Helical packing and polar contacts in a minibinder for a CENP-V/GFA domain protein

The site considered here asks a binder to do two chemical jobs at once. It presents nonpolar side chains on strands and loops, which favor burial away from water, but among and around them lie serines, acidic residues and backbone groups that need hydrogen-bonding partners. The target is a CENP-V/GFA domain-containing protein from Pseudomonadota, possibly one domain of it, and the binder is a helical minibinder of 66 residues. All the structures described, and all effects on binding, come from computation and not from measurement.

The target sequence is MSIKTGHCLCGSVSYEISSPSVFSITCHCTDCQKASGSAFSINIGVPEESFNVTGDSLTKYADKGDSGLELRHYFCNKCGSPIFNEADAIPGLKIVKAGTLDDVSTFKPDTNIFCDSRMEWLTQSGKTTDFDKMPS

The starting binder is QNEEMTEEEREMFMRIMRRMMEKMERYLEEKAEEGMSEEELEELARRMFRDFMAIMMIIFAFFRRR

The predicted pose of the binder on its target:
């Protein structure tokens, strides 16, 4: 069992992950672009019971995804760092924003979703599995 | 690729799948109790199952690659 840790830019929010990830993806949909302020979000999925987050500045923004089900974005209200999401469409998992991990030395997502919204300058990806939307 | 999931990975995959199915059922039960019509529940269940299958495919592929 390996423990991963992470924190927001200012350090007020921190977390531990006590189990291996169950997925590692980039999402290029326009909502993820806006939520991250970046070309895409980088996400690791972990069982919710393995994820322990602390910090008084942790704050949520609730929205609805394509399915009409609620998607909750958790971020630090002091520095703005997005930390993780919860989605009613995939219950039982936390979707952790990989940019907040303390150690990313071995992190390499190889699956990309919503590539039909990918910014044009990113069209030259290496050895990855790409989906226009979700796999189906 | 001819790699198989380890016993531990297989157990984790199955646990995730069962837990997600249980939570999806509870979610649908909660919506029924809140008064959602049978027609609305069927449509919701179809959408939830579609998303569930997509995520399980991603998780399955992830474990196969490690």
């Amino acid at each position: 069992m390996s423990i991963k840790t992470g924190h927001c830019l200012c350090g007020s929010v921190s977390y531990e992950i006590s189990s291996p990830s169950v997925f590692s993806i980039t999402c290029h949909c326009t909502d993820c672009q806006k939520a991250s302020g970046s070309a895409f979000s980088i996400n690791i999925g972990v069982p919710e019971e393995s994820f322990n987050v602390t910090g008084d500045s942790l704050t949520k923004y609730a929205d609805k995804g394509d399915s009409g089900l609620e998607l909750r974005h958790y971020f630090c209200n002091k520095c703005g760092s997005p930390i993780f999401n919860e989605a009613d469409a995939i219950p039982g998992l936390k979707i952790v924003k990989a940019g907040t991990l303390d150690d990313v030395s071995t992190f390499k997502p190889d699956t990309n979703i919503f590539c039909d919204s990918r910014m044009e300058w990113l069209t030259q990806s290496g050895k990855t599995t790409d989906f226009d939307k979700m796999p189906s | 690729q001819n790699e198989e999931m380890t016993e531990e990975e297989r157990e984790m995959f199955m646990r995730i799948m069962r837990r997600m199915m249980e939570k999806m059922e509870r979610y649908l039960e909660e919506k029924a109790e809140e008064g959602m019509s049978e027609e609305e529940l069927e449509e919701l269940a179809r959408r939830m199952f579609r998303d569930f299958m997509a995520i399980m495919m991603i998780i399955f592929a992830f474990f196969r690659r490690r």

At the outset, the binder's first helix rests on target V22, I90 and P91 and forms salt bridges with E48 and E49. Its second helix runs from the target loop around L69, past M134 and P135, to the strand bearing V22 and F23 and the nearby D110. Each mutant is built on the running best and compared with it.

The first mutant changes R to S at position 65, and computed binding is about unaltered. In the second helix, binder R65 forms a salt bridge with target D110 and a hydrogen bond to T111, whereas the short serine only grazes D110. Binder R19 meanwhile gains a salt bridge with target E48. The arginine's contacts seem dispensable here, or else their loss is offset. The starting design remains the running best.

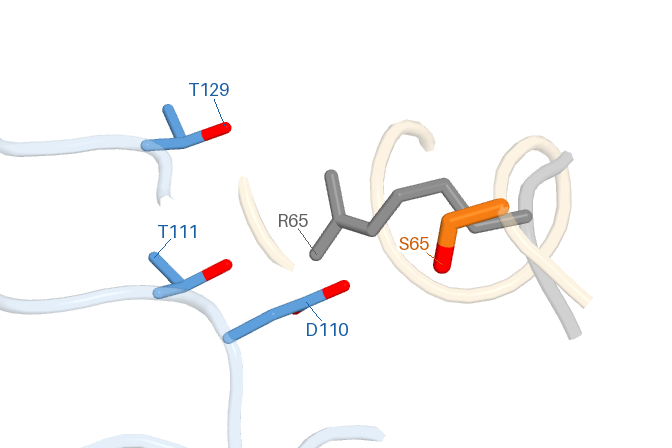
R to S at binder position 65 beside target D110, T111 and T129, with the old side chain gray, the new one orange and target residues blue. These views use one predicted model apiece and draw its polar contacts as dashes; the discussion ignores those that don't recur across predictions.

For Y to F at position 27 with M to S at position 48, the predicted outcome is a loss. Both binder residues lie against target L69, one from each helix. Phenylalanine keeps that contact but loses the tyrosine's contact with D88, and serine hardly reaches L69. Binder M24 also leaves target P91, and binder R47 loses its hydrogen bond to S67. Thinner cover over L69 is a plausible cause, and the pair is discarded.

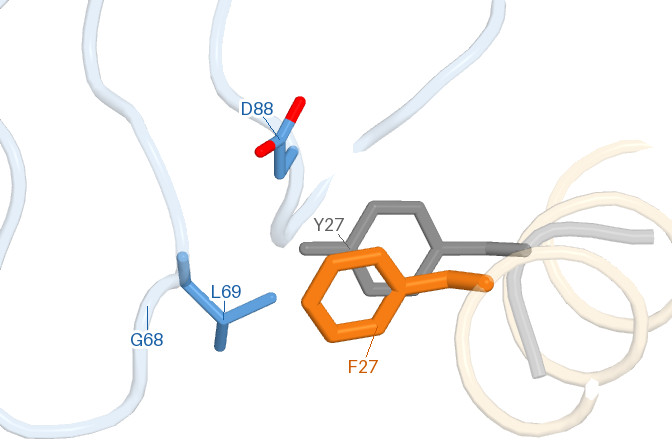
Y to F at binder position 27, with target G68, L69 and D88.

The mutant combining I to R at position 16 and I to Y at position 58 is, as modelled, a far weaker binder. Binder I16 originally meets target V22, and I58 lies against F23 and P135. The mutant cannot be placed reliably, so its contacts are unknown. A charge beside valine or a bulky ring in place of isoleucine could each be disruptive. Neither edit is kept.

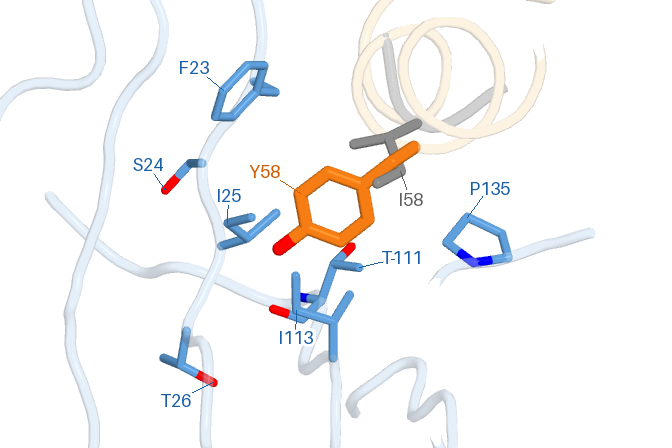
I to Y at binder position 58, laid onto the earlier design's pose, near target F23, I25, T111, I113 and P135.

Weaker binding is computed for I to V at position 59 with R to N at position 65. Binder V59 still touches target V22 and F23, but with one carbon fewer, while asparagine gives up the arginine's bonds to D110 and T111. Since serine loses those same bonds harmlessly, suspicion falls on looser packing at position 59, although no mutant isolates it. The running best stands.

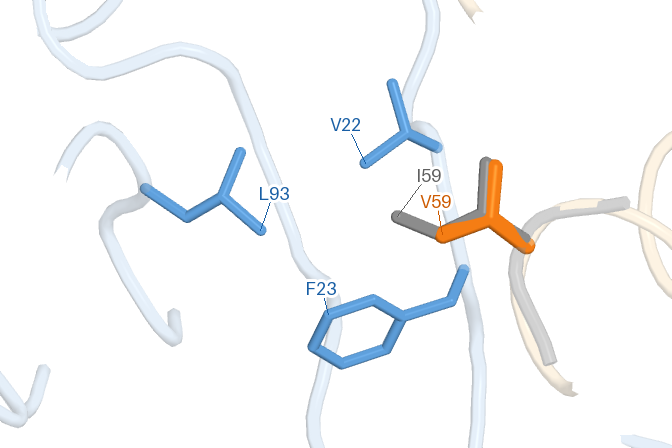
I to V at binder position 59, with target V22, F23 and L93.

Against the running best, F to V at position 62 is a predicted loss. Binder F62, near the end of the second helix, spreads across target S21, V22, F23 and S24. With valine, the complex has no dependable arrangement. A short, branched side chain probably cannot cover this stretch as a flat ring does, and the edit is dropped.

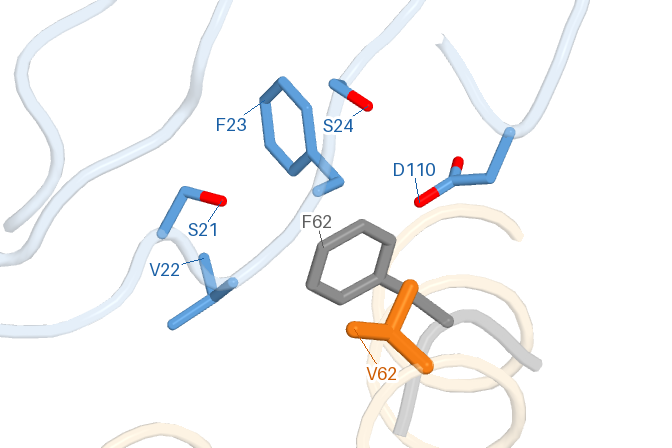
F to V at binder position 62, with target S21 to S24 and D110.

Changing A to L at position 54 gives a seemingly weaker binder in the modelled complex. The methyl group of binder A54 sits against target M134 and P135, and the leucine mutant finds no trustworthy placement. The likely inference is that the helix passes too close to the target here to admit more bulk. Alanine stays.

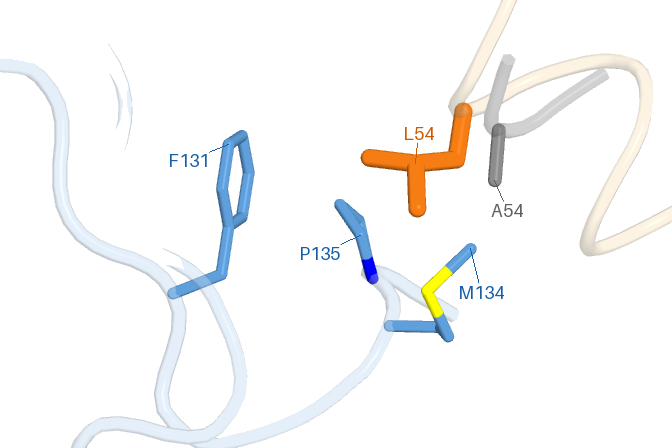
A to L at binder position 54, with target F131, M134 and P135.

For A to I at position 54, computation gives much weaker binding. The alanine's fit against target M134 and P135 again gives way to an uncertain pose. Isoleucine branches right beside the backbone, which may make it even harder to accommodate than leucine. Added hydrophobicity seems no help where room is short, and this edit is also dropped.

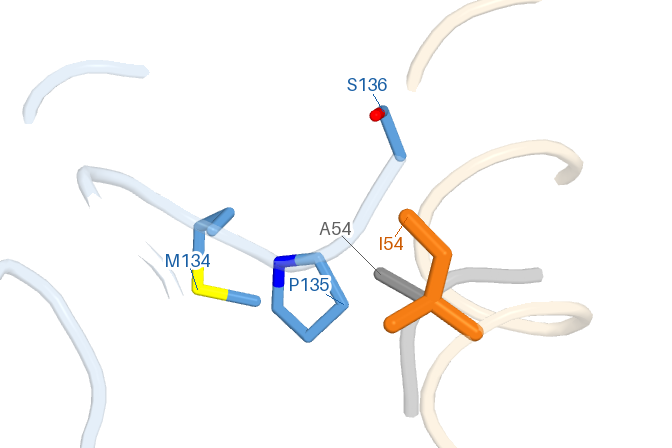
A to I at binder position 54, with target M134, P135 and S136.

The predicted outcome of F to L at position 62 with R to L at position 65 is a large loss. The edits remove the binder's ring from target S21 to S24 and its charged partner from D110, leaving no reliable pose. The result agrees with a need for a ring at position 62, but leucine beside the acidic D110 may contribute. The pair is set aside.

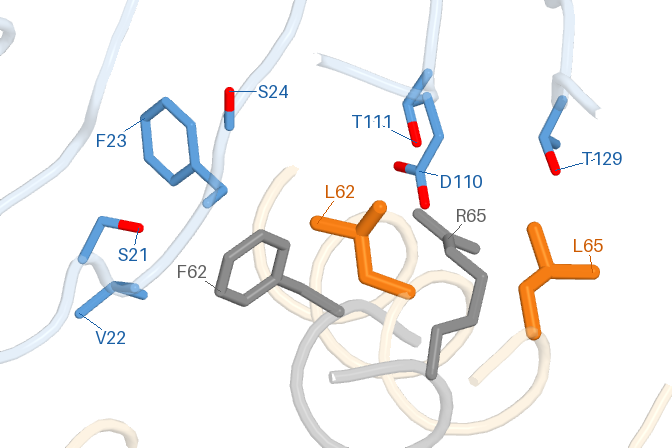
F to L at binder position 62 and R to L at position 65, with target S21 to S24, D110, T111 and T129.

With L to F at position 44 and R to K at position 47, the modelled binder appears weaker. Binder F44 extends the leucine's contact with target L69 to S67 and G68. Lysine, however, only brushes S67 and lacks the arginine's hydrogen bond to its backbone. Either the ring fits poorly or its broader contact fails to repay that loss. The running best is unchanged.

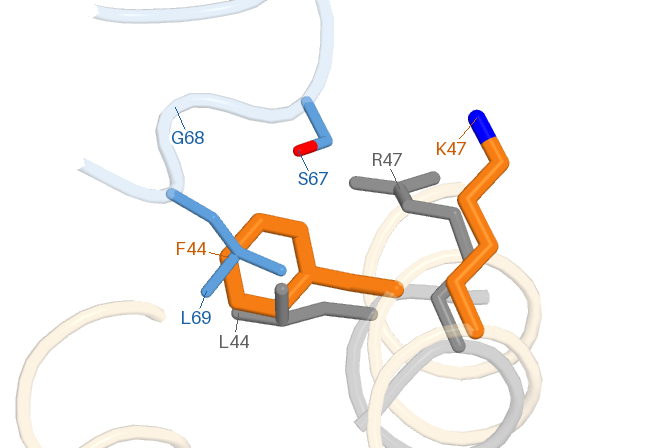
L to F at binder position 44 and R to K at position 47, with target S67, G68 and L69.

Tighter binding is computed for F to H at position 62. Histidine keeps the phenylalanine's contacts with target V22 and F23, gives up S24, and forms hydrogen bonds to the S21 backbone and to D110. Binder M20 also gains contact with target L93, and binder R65 with T128. Imidazole seems to suit this mixed surface because it is flat like phenylalanine yet carries polar nitrogens. This mutant becomes the running best.

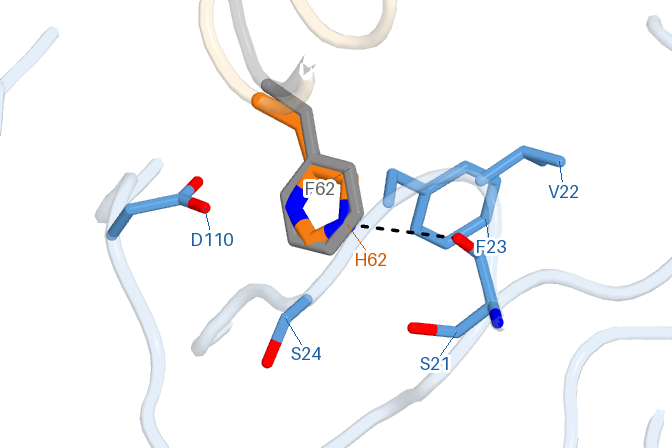
F to H at binder position 62, with target S21 to S24 and D110.

Relative to that design, I to H at position 59 with R to H at position 65 is a large predicted loss. Binder H59 trades packing against target V22 and F23 for a hydrogen bond to the V22 backbone. Binder H65 keeps the arginine's hydrogen bond to target T129 but loses those it now makes to the D110 and K127 backbones. Although the first helix gains contacts, binder H62 loses its hold on target S21 and V22, and binder A54 leaves M134. Polarity at position 59 may unsettle this nonpolar patch. Both edits are discarded.

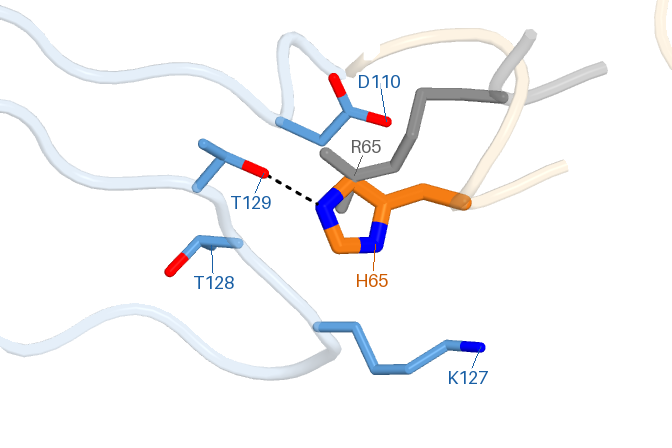
R to H at binder position 65, with target D110, K127, T128 and T129.

The mutant with M to K at position 57 and I to L at position 58 is seemingly a weaker binder when modelled. Lysine keeps the methionine's contact with target P135 and adds S136. Leucine retains T111 and P135 but exchanges F23 for I25, and binder I55 and I59 lose F23 too. This retreat from the target's aromatic ring may explain the result, and the pair is not kept.

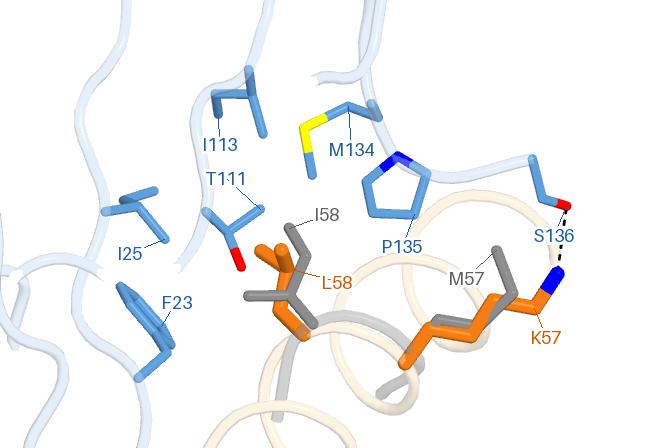
I to L at binder position 58 and M to K at position 57, near target F23, I25, T111, P135 and S136.

For R to Y at position 47 with I to V at position 55, computed binding is weaker. Binder Y47 touches target S67 without the arginine's backbone hydrogen bond. Binder V55 keeps target I90 but no longer reaches F23, and binder M20 loses P91. The polar and packing losses cannot be separated, and neither edit is carried forward.

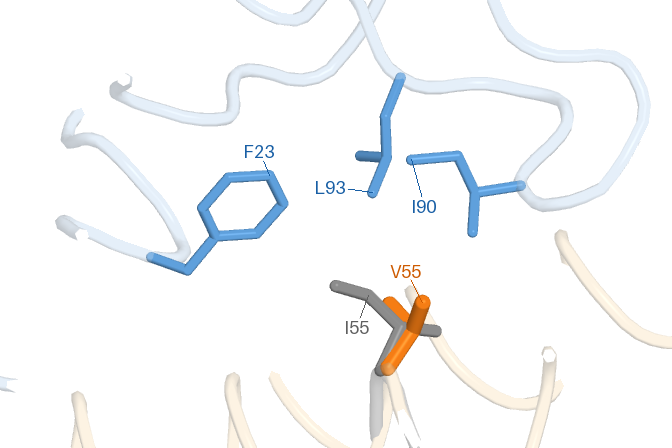
I to V at binder position 55, with target F23, I90 and L93.

The expected outcome of M to R at position 20 with A to G at position 54 is a large loss. Binder M20 nestles among target I90, P91 and L93. Arginine keeps P91 but otherwise turns to L69 and A89, hydrogen bonding to the latter's backbone. Glycine scarcely meets M134 and P135, and binder I55 loses target F23. Charge in a nonpolar patch and glycine in a helix are both plausible costs. The running best stands.

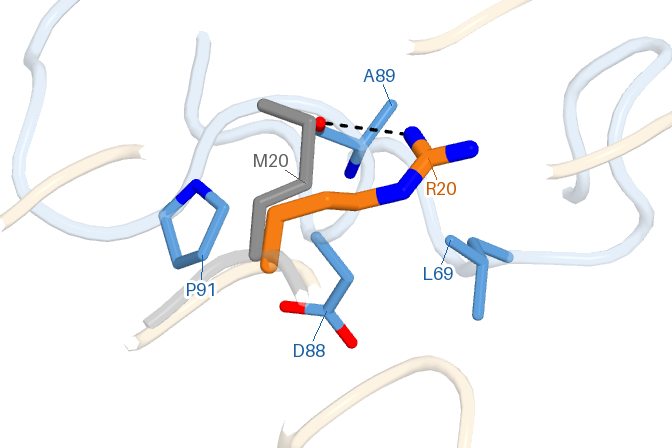
M to R at binder position 20, with the old binder laid onto the new pose, near target L69, D88, A89 and P91.

Combining H to L at position 62 with R to Y at position 65 yields a far weaker binder in the modelling. Leucine cannot make the histidine's hydrogen bonds to target S21 and D110, and tyrosine removes the arginine's positive charge near D110 and T129. No credible pose emerges, as with the other mutants lacking a ring at position 62. The edits are dropped.

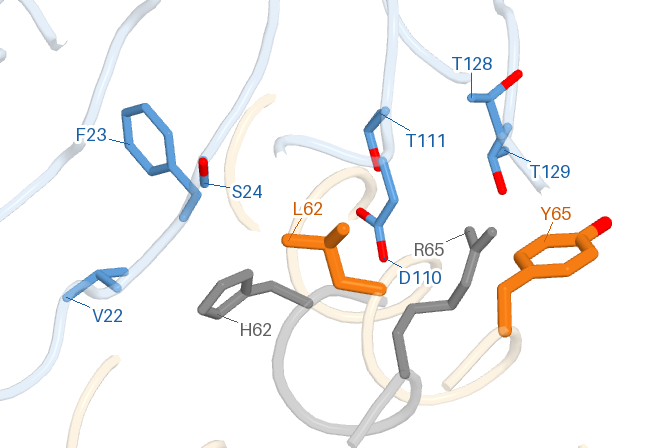
H to L at binder position 62 and R to Y at position 65, near target V22, F23, D110, T128 and T129.

Computation gives weaker binding for R to H at position 19 with M to L at position 57. In the first helix, binder H19 replaces a salt bridge to target E49 with a hydrogen bond to E48 and contact with G92. Binder L57 loses the methionine's steady contact with target P135, while binder I55 shifts from F23 to M134. Poorer packing along the second helix may be responsible. The pair is set aside.

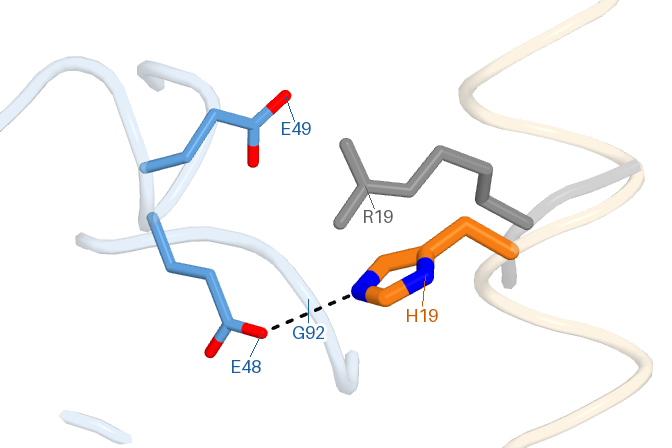
R to H at binder position 19, with target E48, E49 and G92.

For I to V at position 16 with R to T at position 19, the predicted outcome is a gain. Binder V16 only skims target V22, P47 and L93, where isoleucine sits against V22. Threonine gives up the salt bridge to target E49 and just grazes G92. These contacts do not explain the improvement. Smaller side chains may let the first helix settle more easily, but neither edit can be credited alone. Both enter the running best.

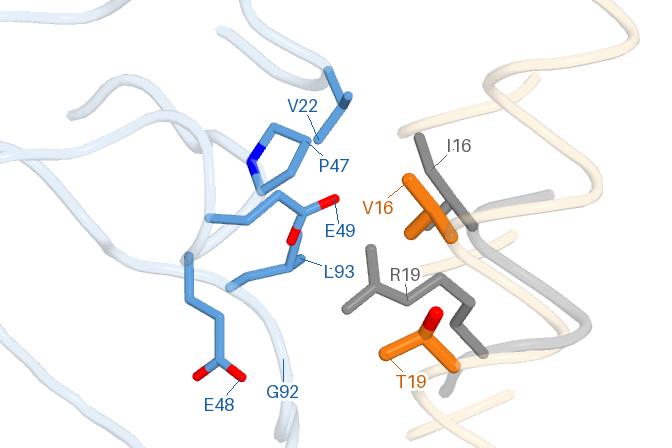
I to V at binder position 16 and R to T at position 19, with target V22, P47, E48, E49, G92 and L93.

With E to R at position 42 and M to K at position 57, the modelled mutant binds seemingly no differently. Binder position 42 makes no lasting target contact in either form. Binder K57 keeps target P135 and adds a hydrogen bond to the S136 backbone, while binder R65 loses one to the D110 backbone. This tolerance of lysine hints that I to L at position 58 is the costly member of the earlier pair, although the backgrounds differ. Neither edit is adopted.

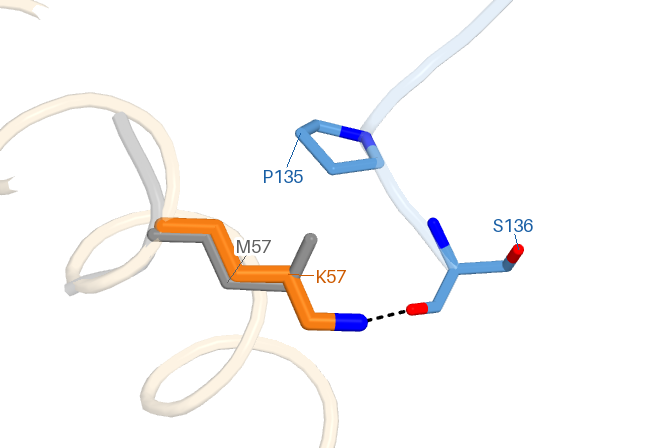
M to K at binder position 57, with target P135 and S136.

The best design overall therefore carries I to V at position 16, R to T at position 19 and F to H at position 62, and is predicted to bind far better than the start. In its confidently modelled interface, binder M12 lies against target P20 and V22, and binder R15 supplies a salt bridge to E49.

The final sequence is QNEEMTEEEREMFMRVMRTMMEKMERYLEEKAEEGMSEEELEELARRMFRDFMAIMMIIFAHFRRR

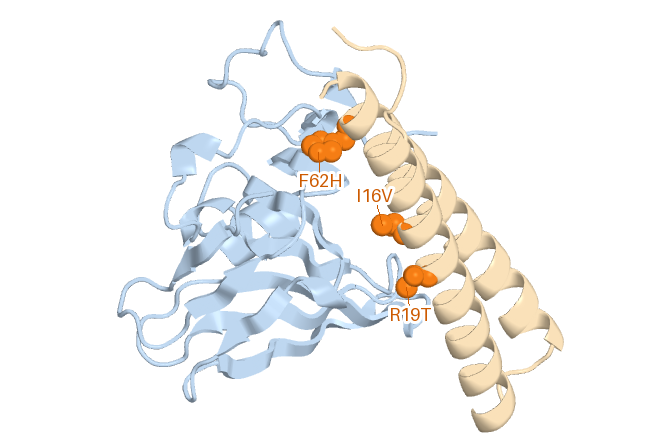
The whole final complex, with the target pale blue, the binder pale orange and the side chains that differ from the start as orange spheres.

For this target, the predictions favor a nonpolar core with selective polar contacts at its edges. Binder I55, I58 and I59 cover the surface formed by target V22, F23, I90 and P135, and binder M20 meets I90, P91 and L93. Binder Y27, L44 and M48 surround target L69, with R47 beside S67. Every mutant altering these positions is predicted to bind less well, although always through paired edits. The clearest preferences are for alanine at binder position 54, close against target M134 and P135, and for a flat ring at position 62, best a histidine that bonds to target S21 and D110.

Smaller side chains are favored together at binder positions 16 and 19, while K23 and R15 pair with the target's glutamates. Position 57 appears to accept a long, flexible side chain, and position 65 tolerates serine in the starting design. The predictions argue against bulk at position 54, aliphatic residues at position 62, and shortened or polar side chains in the core, where a new hydrogen bond does not appear to repay lost packing.